Nanobody variants against ribosome-binding factor A

The target is ribosome-binding factor A from Bacteroidota.

Target sequence: MDSVRQQKVSALIKRELATIFLDVAKSKLGGAFITVTQVRVTSDMSLARVYLSLFVKGEKEELLNQVKEIKGYIRGVLGKRLAKDLRKIPDLQFYIDDSLDYAAEIDRLLK

Starting nanobody, numbered sequentially along the chain: QVQLVESGGGLVQPGRSLRLSCAASGYSISFLLMAWYRQAPGKQRELVASIFPDGSAAYADSVKGRFTISRDNGKNTVYLQMNSLKPEDTAVYYCNVLFFDYWGQGTQVTVSS

Computed backbone of the complex, before any changes:
Amino acid sequence: MDSVRQQKVSALIKRELATIFLDVAKSKLGGAFITVTQVRVTSDMSLARVYLSLFVKGEKEELLNQVKEIKGYIRGVLGKRLAKDLRKIPDLQFYIDDSLDYAAEIDRLLK
Amino acid sequence: QVQLVESGGGLVQPGRSLRLSCAASGYSISFLLMAWYRQAPGKQRELVASIFPDGSAAYADSVKGRFTISRDNGKNTVYLQMNSLKPEDTAVYYCNVLFFDYWGQGTQVTVSS
């Protein structure tokens, strides 16, 4: 029961976060391409773990710190967009996902 | 709020050319990996071409040498120049941010005698 609800909430959060990062990439994050690769919500819905692939020229850890600094803004926007779906929004924690090789994945999709 | 609008499709004879456009609104494409996909009737959507922020591009084998992806960041627009069109290029063409899971209506390209 909770795993189905967890999957639905994770999918909603993943979808909305993708668009939020498009909105803020230039204005708040210095021009970065961010892919949300996975969202995992705890069974009590108190926390969402958000995994990010970061395509940047500079240090990925610095970009991750910038994302953390605007977490309140991101969570506020997320809450407004999901108000019809969720009574309250989980807290967010962000992690780097280094497993995505953009060039390799593009080559795979072009076959 | 974030939107991509494809245009430039049509009915053309084999061997002719078309230029597709993809105008983005609500965000800047200048730092993004952009792509063209296509979906033929009865087939799954496939990646056709992609372009990195620095302008480097990659293409499916079936379109190499015939199609060119380009971008104009000042106009917030991505293009697909399609030359030497073949009947097998018939599809709905979609533009998107790479790995983004929202799709517009696309633009129909029909290559037929």

All structures and effects described here come from computation, and none has been measured experimentally.

Variant 1. Leu33Ile, in CDR1, likely makes the nanobody a tighter binder than the starting design. The leucine lies against target Phe33, Tyr102 and Ile106. Isoleucine keeps Phe33 and Tyr102 but trades Ile106 for Phe55, while binder Ser50 comes into contact with Ile106. The two side chains are equally large, so the gain probably reflects shape, with the β-branched isomer better fitting this aromatic cluster. This variant becomes the incumbent, the best design so far and the basis for the next comparison.

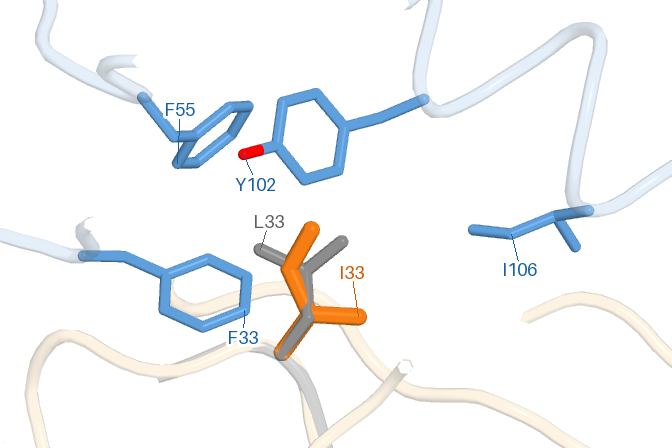
Leu33Ile among target Phe33, Phe55, Tyr102 and Ile106, with the old side chain in gray, the new one in orange and target residues in blue. Here and below, any dashes link polar atoms that lie close in one sampled model; the discussion ignores those that don't recur across predictions.

Variant 2. If Ile33Val, Phe52Ile and Tyr59Phe are made, binding is likely to be much poorer. The shorter Val33 no longer reaches target Tyr102. In CDR2, Phe52 rests on target Phe55 and Ile106, whereas Ile52 finds no lasting partner, and binder Ser50 also loses Ile106. Residue 59 only grazes target Leu110 in either form. Shrinking two side chains on the same hydrophobic patch plausibly leaves it underfilled, although their shares of the loss cannot be separated. The incumbent stays.

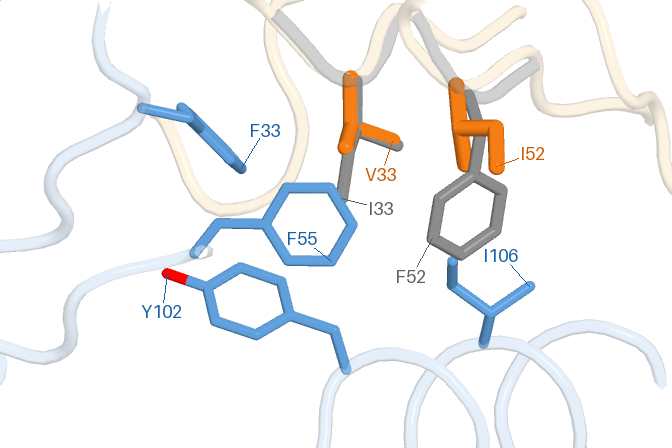
Ile33Val and Phe52Ile beside target Phe33, Phe55, Tyr102 and Ile106.

Variant 3. Phe31Ser, Ile33Leu and Ser56Thr, applied to the incumbent, yield a predicted looser binder. In CDR1, Phe31 covers target Lys26, Gly31 and Ala32. Serine retains only Gly31, adding a hydrogen bond to its backbone. Leu33 keeps the isoleucine's partners but undoes the mutation favored in variant 1, and residue 56 stays clear of the target. Binder Val2 also loses target Thr19. The hydrogen bond apparently cannot offset these combined changes, and the mutations are dropped.

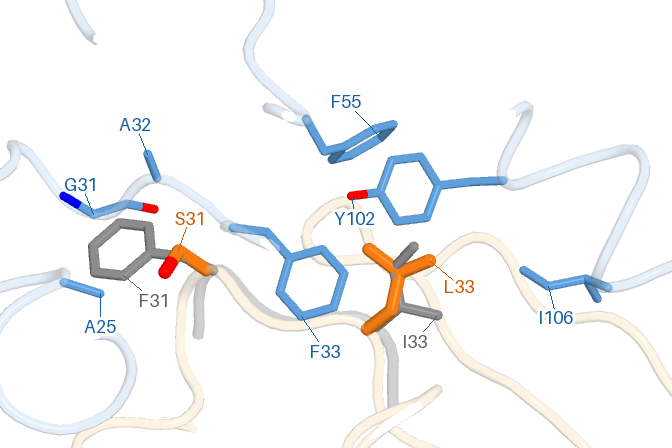
Phe31Ser and Ile33Leu near target Gly31, Ala32, Phe33, Phe55 and Tyr102.

Variant 4. Provided Ser50Gly is present, the binder's hold on the target is predicted to loosen greatly. This CDR2 serine touches Ile106, on the target's C-terminal helix, and glycine has no side chain to take its place. The effect is large for so small a contact, so greater backbone flexibility may also contribute. Ser50 is retained.

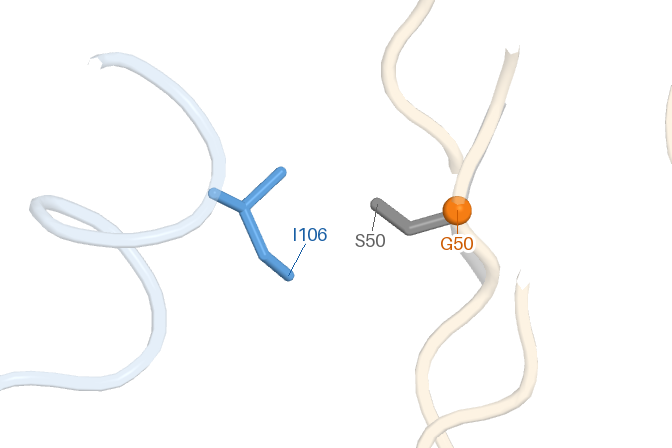
Ser50Gly next to target Ile106.

Variant 5. With Ser50Leu, Ala58Val and Phe100Val in the binder, predicted binding goes down sharply. No reliable model of the complex emerges, so the new contacts are unknown. In the incumbent, Ser50 meets target Ile106, Ala58 skims Ile106 and Leu110, and Phe100 in CDR3 lies on Ala18 and Leu22 of another target helix. Crowding at position 50 and lost reach at position 100 are both possible, but neither is established. The incumbent is unchanged.

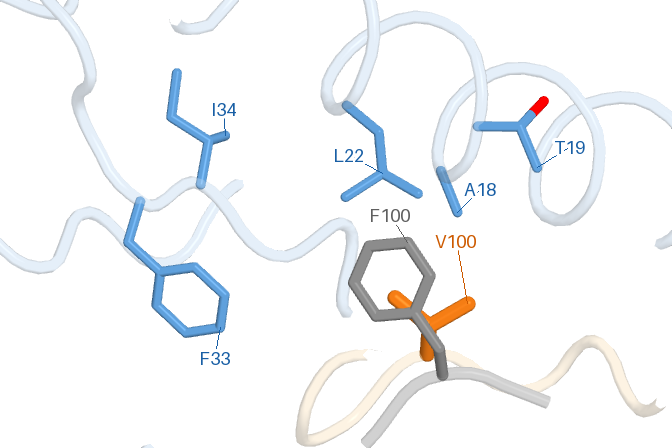
Phe100Val with target Ala18, Thr19, Leu22 and Phe33.

Variant 6. Ala58Lys and Tyr102Leu together seem to enhance predicted affinity. Where the CDR2 alanine hardly reaches the target, lysine lies along target Ala103, Ile106 and Asp107 and forms a salt bridge with Asp107. Binder Leu47, in the framework, also gains Ile106. In CDR3, binder Tyr102 gives up target Thr19, and its replacement only brushes Leu22. Lysine, with a hydrocarbon stem for the helix surface and a positive tip for the aspartate, is the likelier source of the gain, though it is not tested alone. Both mutations enter the incumbent.

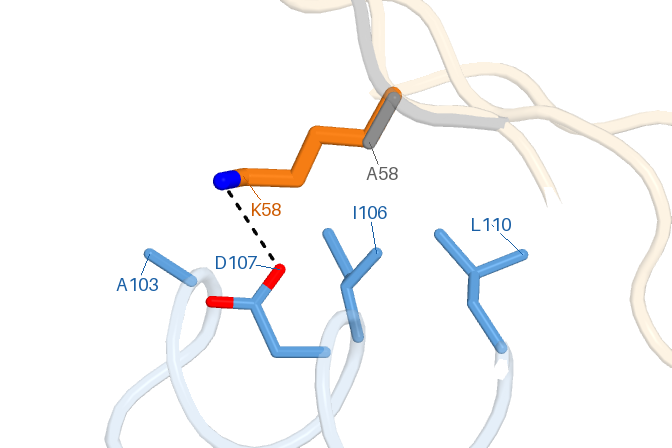
Ala58Lys alongside target Ala103, Ile106, Asp107 and Leu110.

Variant 7. Leu98Glu, in CDR3, likely makes the nanobody a far looser binder than the incumbent. Glutamate still touches target Ile106, but puts a charge against a nonpolar surface, where shedding water is presumably costly. The surrounding contacts also shift. Binder Phe31, Ile33 and Val97 lose target Lys26, Phe55 and Phe33, respectively, while binder Phe99 gains Ile106 and Phe100 gains Thr35. The mutation is discarded.

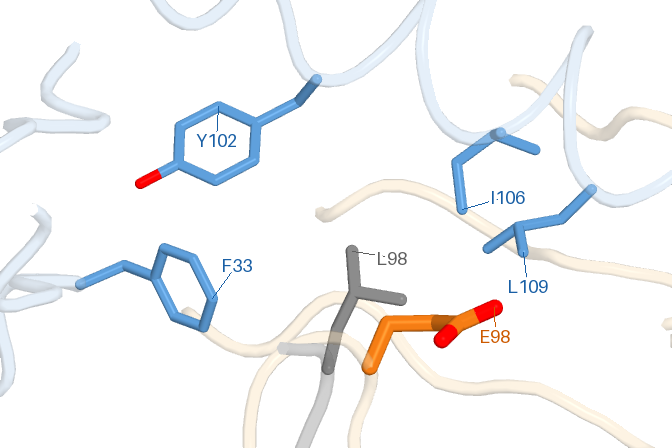
Leu98Glu amid target Phe33, Tyr102, Ile106 and Leu109.

Variant 8. If Gly26Ser, Leu32Val and Leu98Ile are made, binding is likely to be comparable to that of the incumbent. Residue 26, in CDR1, remains at the fringe near target Asp23. Val32 keeps target Phe33 but loses the leucine's contact with Leu22, while Ile98 adds target Phe33 to Ile106. Binder Ile33 also gains Ile106, and binder Leu102 gains Arg15. Gains and losses may roughly cancel, and the incumbent stands.

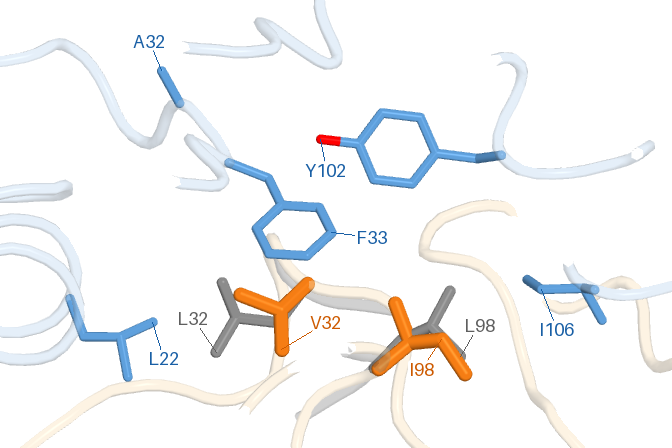
Leu98Ile and Leu32Val with target Leu22, Phe33, Tyr102 and Ile106.

Variant 9. Tyr27Asn, Tyr59His and Phe100Leu together yield a much looser binder in the prediction. In CDR1, Asn27 exchanges the tyrosine's contact with target Leu22 for a hydrogen bond to the backbone of Asp23. Leu100 keeps Leu22 but loses target Ala18 and Phe33, and residue 59 stays marginal. Elsewhere, binder Ile33, Leu47 and Phe52 lose target Phe55, Ile106 and Ala103, respectively, while Lys58 gains Leu110 and Phe99 gains Ile106. Removing the ring from beside Leu22 at position 27 may be costly, but no single mutation can be blamed. None is adopted.

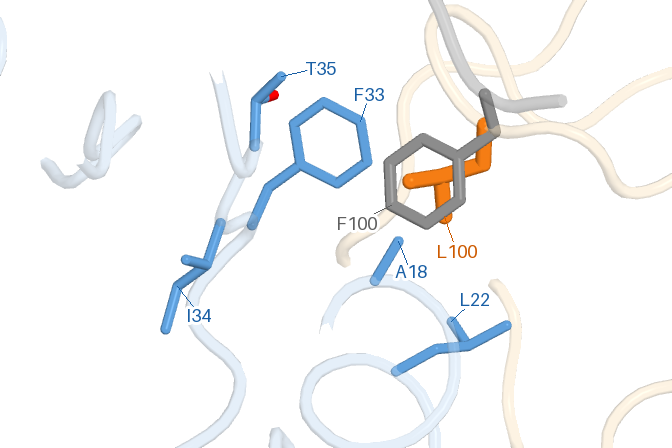
Phe100Leu beside target Ala18, Leu22 and Phe33.

Variant 10. With Ser50Lys, Leu98Ile and Phe100Glu present, the binder's hold is expected to loosen severely. The complex cannot be modelled with confidence, leaving no new contacts to read. Two of the mutations put charges where the incumbent meets nonpolar target residues: Ile106 for position 50, and Ala18, Leu22 and Phe33 for position 100. These are likelier causes than Leu98Ile, which was tolerated in variant 8. The incumbent remains.

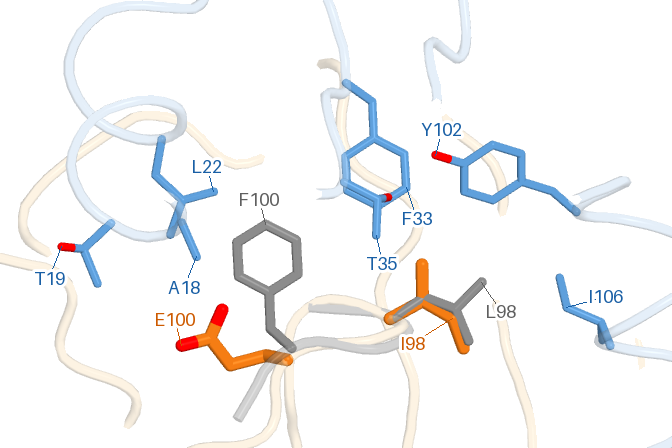
Phe100Glu and Leu98Ile, superimposed on the incumbent's pose, with target Ala18, Leu22, Phe33 and Ile106.

Variant 11. When Phe31Ser, Ile33Leu and Phe100Tyr are introduced, predicted binding goes down. Ser31 again hydrogen-bonds to the backbone of target Gly31 and loses Lys26, while Leu33 keeps the same neighbors. Tyr100 preserves the phenylalanine's contacts and adds a hydrogen bond to the backbone of target Ile34. However, binder Leu47 and Ser50 lose Ile106, and Lys58 loses Ala103. The resemblance to variant 3 points to the shared CDR1 mutations and leaves the value of Tyr100 unresolved. The set is not kept.

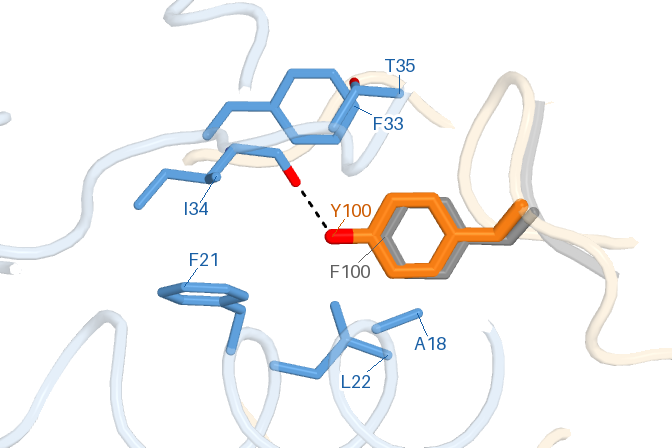
Phe100Tyr near target Ala18, Leu22, Phe33 and Ile34.

Variant 12. Phe31Leu, Tyr59Arg and Phe99Pro seem to diminish predicted affinity greatly. The prediction settles on no dependable binding arrangement. In the incumbent, Phe99 lies against target Leu100, Tyr102 and Glu105, and proline would remove that ring while constraining the CDR3 backbone. This is a plausible cause, but the changes at position 31, beside target Lys26 and Gly31, and at the peripheral position 59 may contribute. The incumbent is retained.

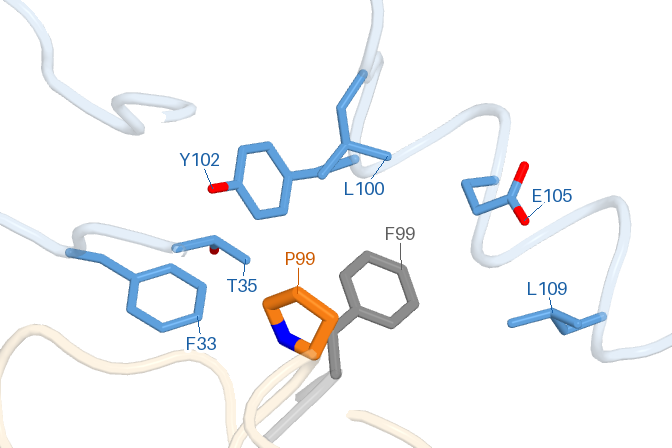
Phe99Pro, overlaid on the incumbent's pose, with target Thr35, Leu100, Tyr102 and Glu105.

Variant 13. Gly26Ser, Leu98Ile and Phe100Leu likely make the nanobody a tighter binder than the incumbent. Ser26 is still only loosely adjacent to target Asp23. Ile98 spans target Phe33, Tyr102 and Ile106, where leucine met only Ile106. Leu100 loses Phe33 and makes only glancing contact with Ala18 and Leu22. Fuller packing at position 98 is a reasonable, though not isolated, explanation. Leu100 is evidently acceptable here, so it need not have caused the loss in variant 9. All three mutations are carried forward.

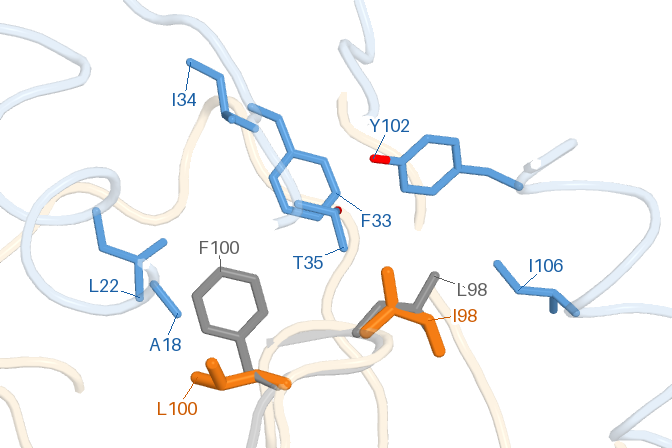
Leu98Ile and Phe100Leu with target Ala18, Leu22, Phe33, Tyr102 and Ile106.

Variant 14. If Leu32Val is made alone, binding is likely to be poorer. Leucine bridges target Leu22 and Phe33, whereas valine, one carbon shorter, reaches only Phe33. The lost contact probably explains the decline, and a similar cost may have masked a gain in variant 8. The incumbent keeps Leu32.

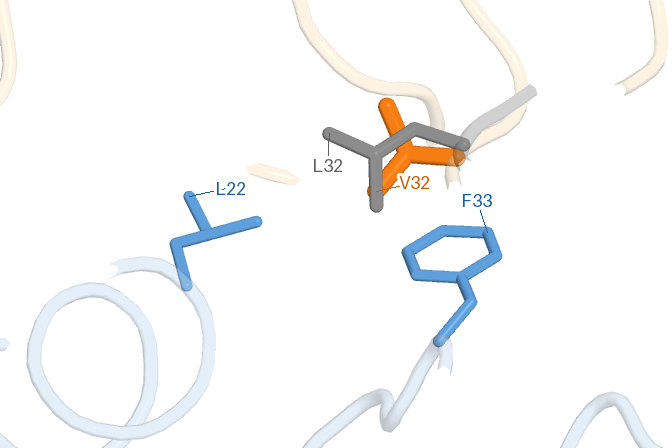
Leu32Val beside target Leu22 and Phe33.

Variant 15. Leu32Val, Val97Ile and Leu102Thr, applied to the incumbent, yield a predicted looser binder. Val32 again loses target Leu22. In CDR3, the larger Ile97 touches the same Leu22 and Phe33 as valine, and Thr102 only skims target Arg15 and Thr19 where leucine rested on Arg15. Binder Phe99 gains Thr35, and binder Leu100 settles onto Ala18. These changes apparently fail to make up for Val32, and the incumbent stays.

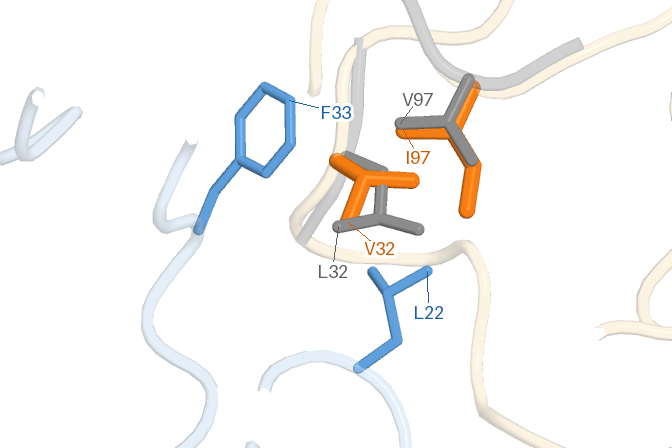
Val97Ile and Leu32Val with target Leu22 and Phe33.

Variant 16. Provided Tyr27Phe, Ser28Asp and Leu32Val are present, the binder's hold is predicted to tighten. Phe27 preserves the contact with target Leu22, and Val32 once more keeps only Phe33. Ser28 has no regular partner, but aspartate forms a salt bridge with Lys26 in a target loop. Binder Ala60, Phe99 and Leu100 gain target Leu110, Thr35 and Ala18, respectively, while Lys58 loses Ile106. Because Leu32Val alone is unfavorable, the improvement appears to come from the other two mutations, most plausibly through the new charge pair. This variant becomes the incumbent.

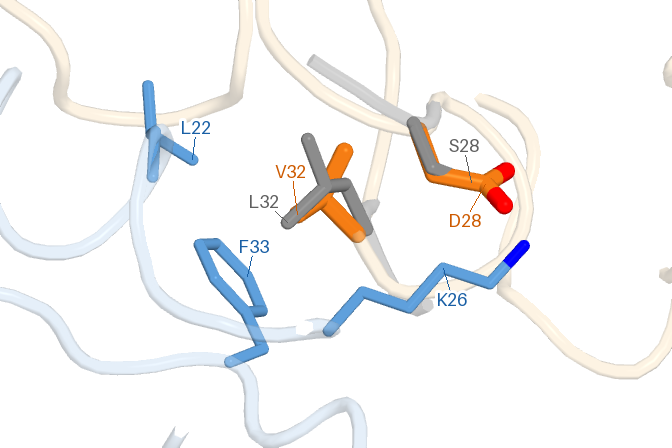
Leu32Val and Ser28Asp with target Leu22, Lys26 and Phe33.

The best design overall is variant 16, which is predicted to bind far better than the starting nanobody and has a confidently modelled interface. It carries Gly26Ser, Tyr27Phe, Ser28Asp, Leu32Val, Leu33Ile, Ala58Lys, Leu98Ile, Phe100Leu and Tyr102Leu.

Final sequence: QVQLVESGGGLVQPGRSLRLSCAASSFDISFVIMAWYRQAPGKQRELVASIFPDGSAKYADSVKGRFTISRDNGKNTVYLQMNSLKPEDTAVYYCNVIFLDLWGQGTQVTVSS

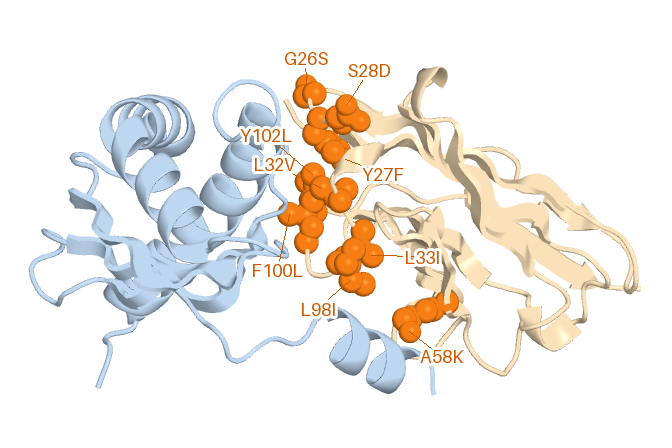
The whole final complex, with the target in pale blue, the binder in pale orange and side chains that differ from the start as orange spheres.

For this target, the predictions favor closely fitted hydrophobic side chains over target Phe33, Phe55, Tyr102 and Ile106. Isoleucine at binder position 33 is supported directly, and Ile98 as part of a combination. The best design keeps the rings of binder Phe31, Phe52 and Phe99, the small Ser50, and Leu47 against the target's C-terminal helix. Target Leu22 is met by a ring at binder position 27 and nonpolar residues at 97 and 100. At position 32, leucine is preferred in the only isolated comparison, although the final design has valine.

Charges are favored at the margins where they find a partner, as binder Asp28 does with target Lys26 and binder Lys58 with target Asp107. The predictions argue against glutamate at binder position 98 and glycine at 50. Less certainly, since these changes come in groups, they also disfavor bulk or charge at 50, charge at 100, proline at 99, smaller side chains at 33 and 52, and trading the rings at 27 or 31 for small polar residues that hydrogen-bond to the target's backbone.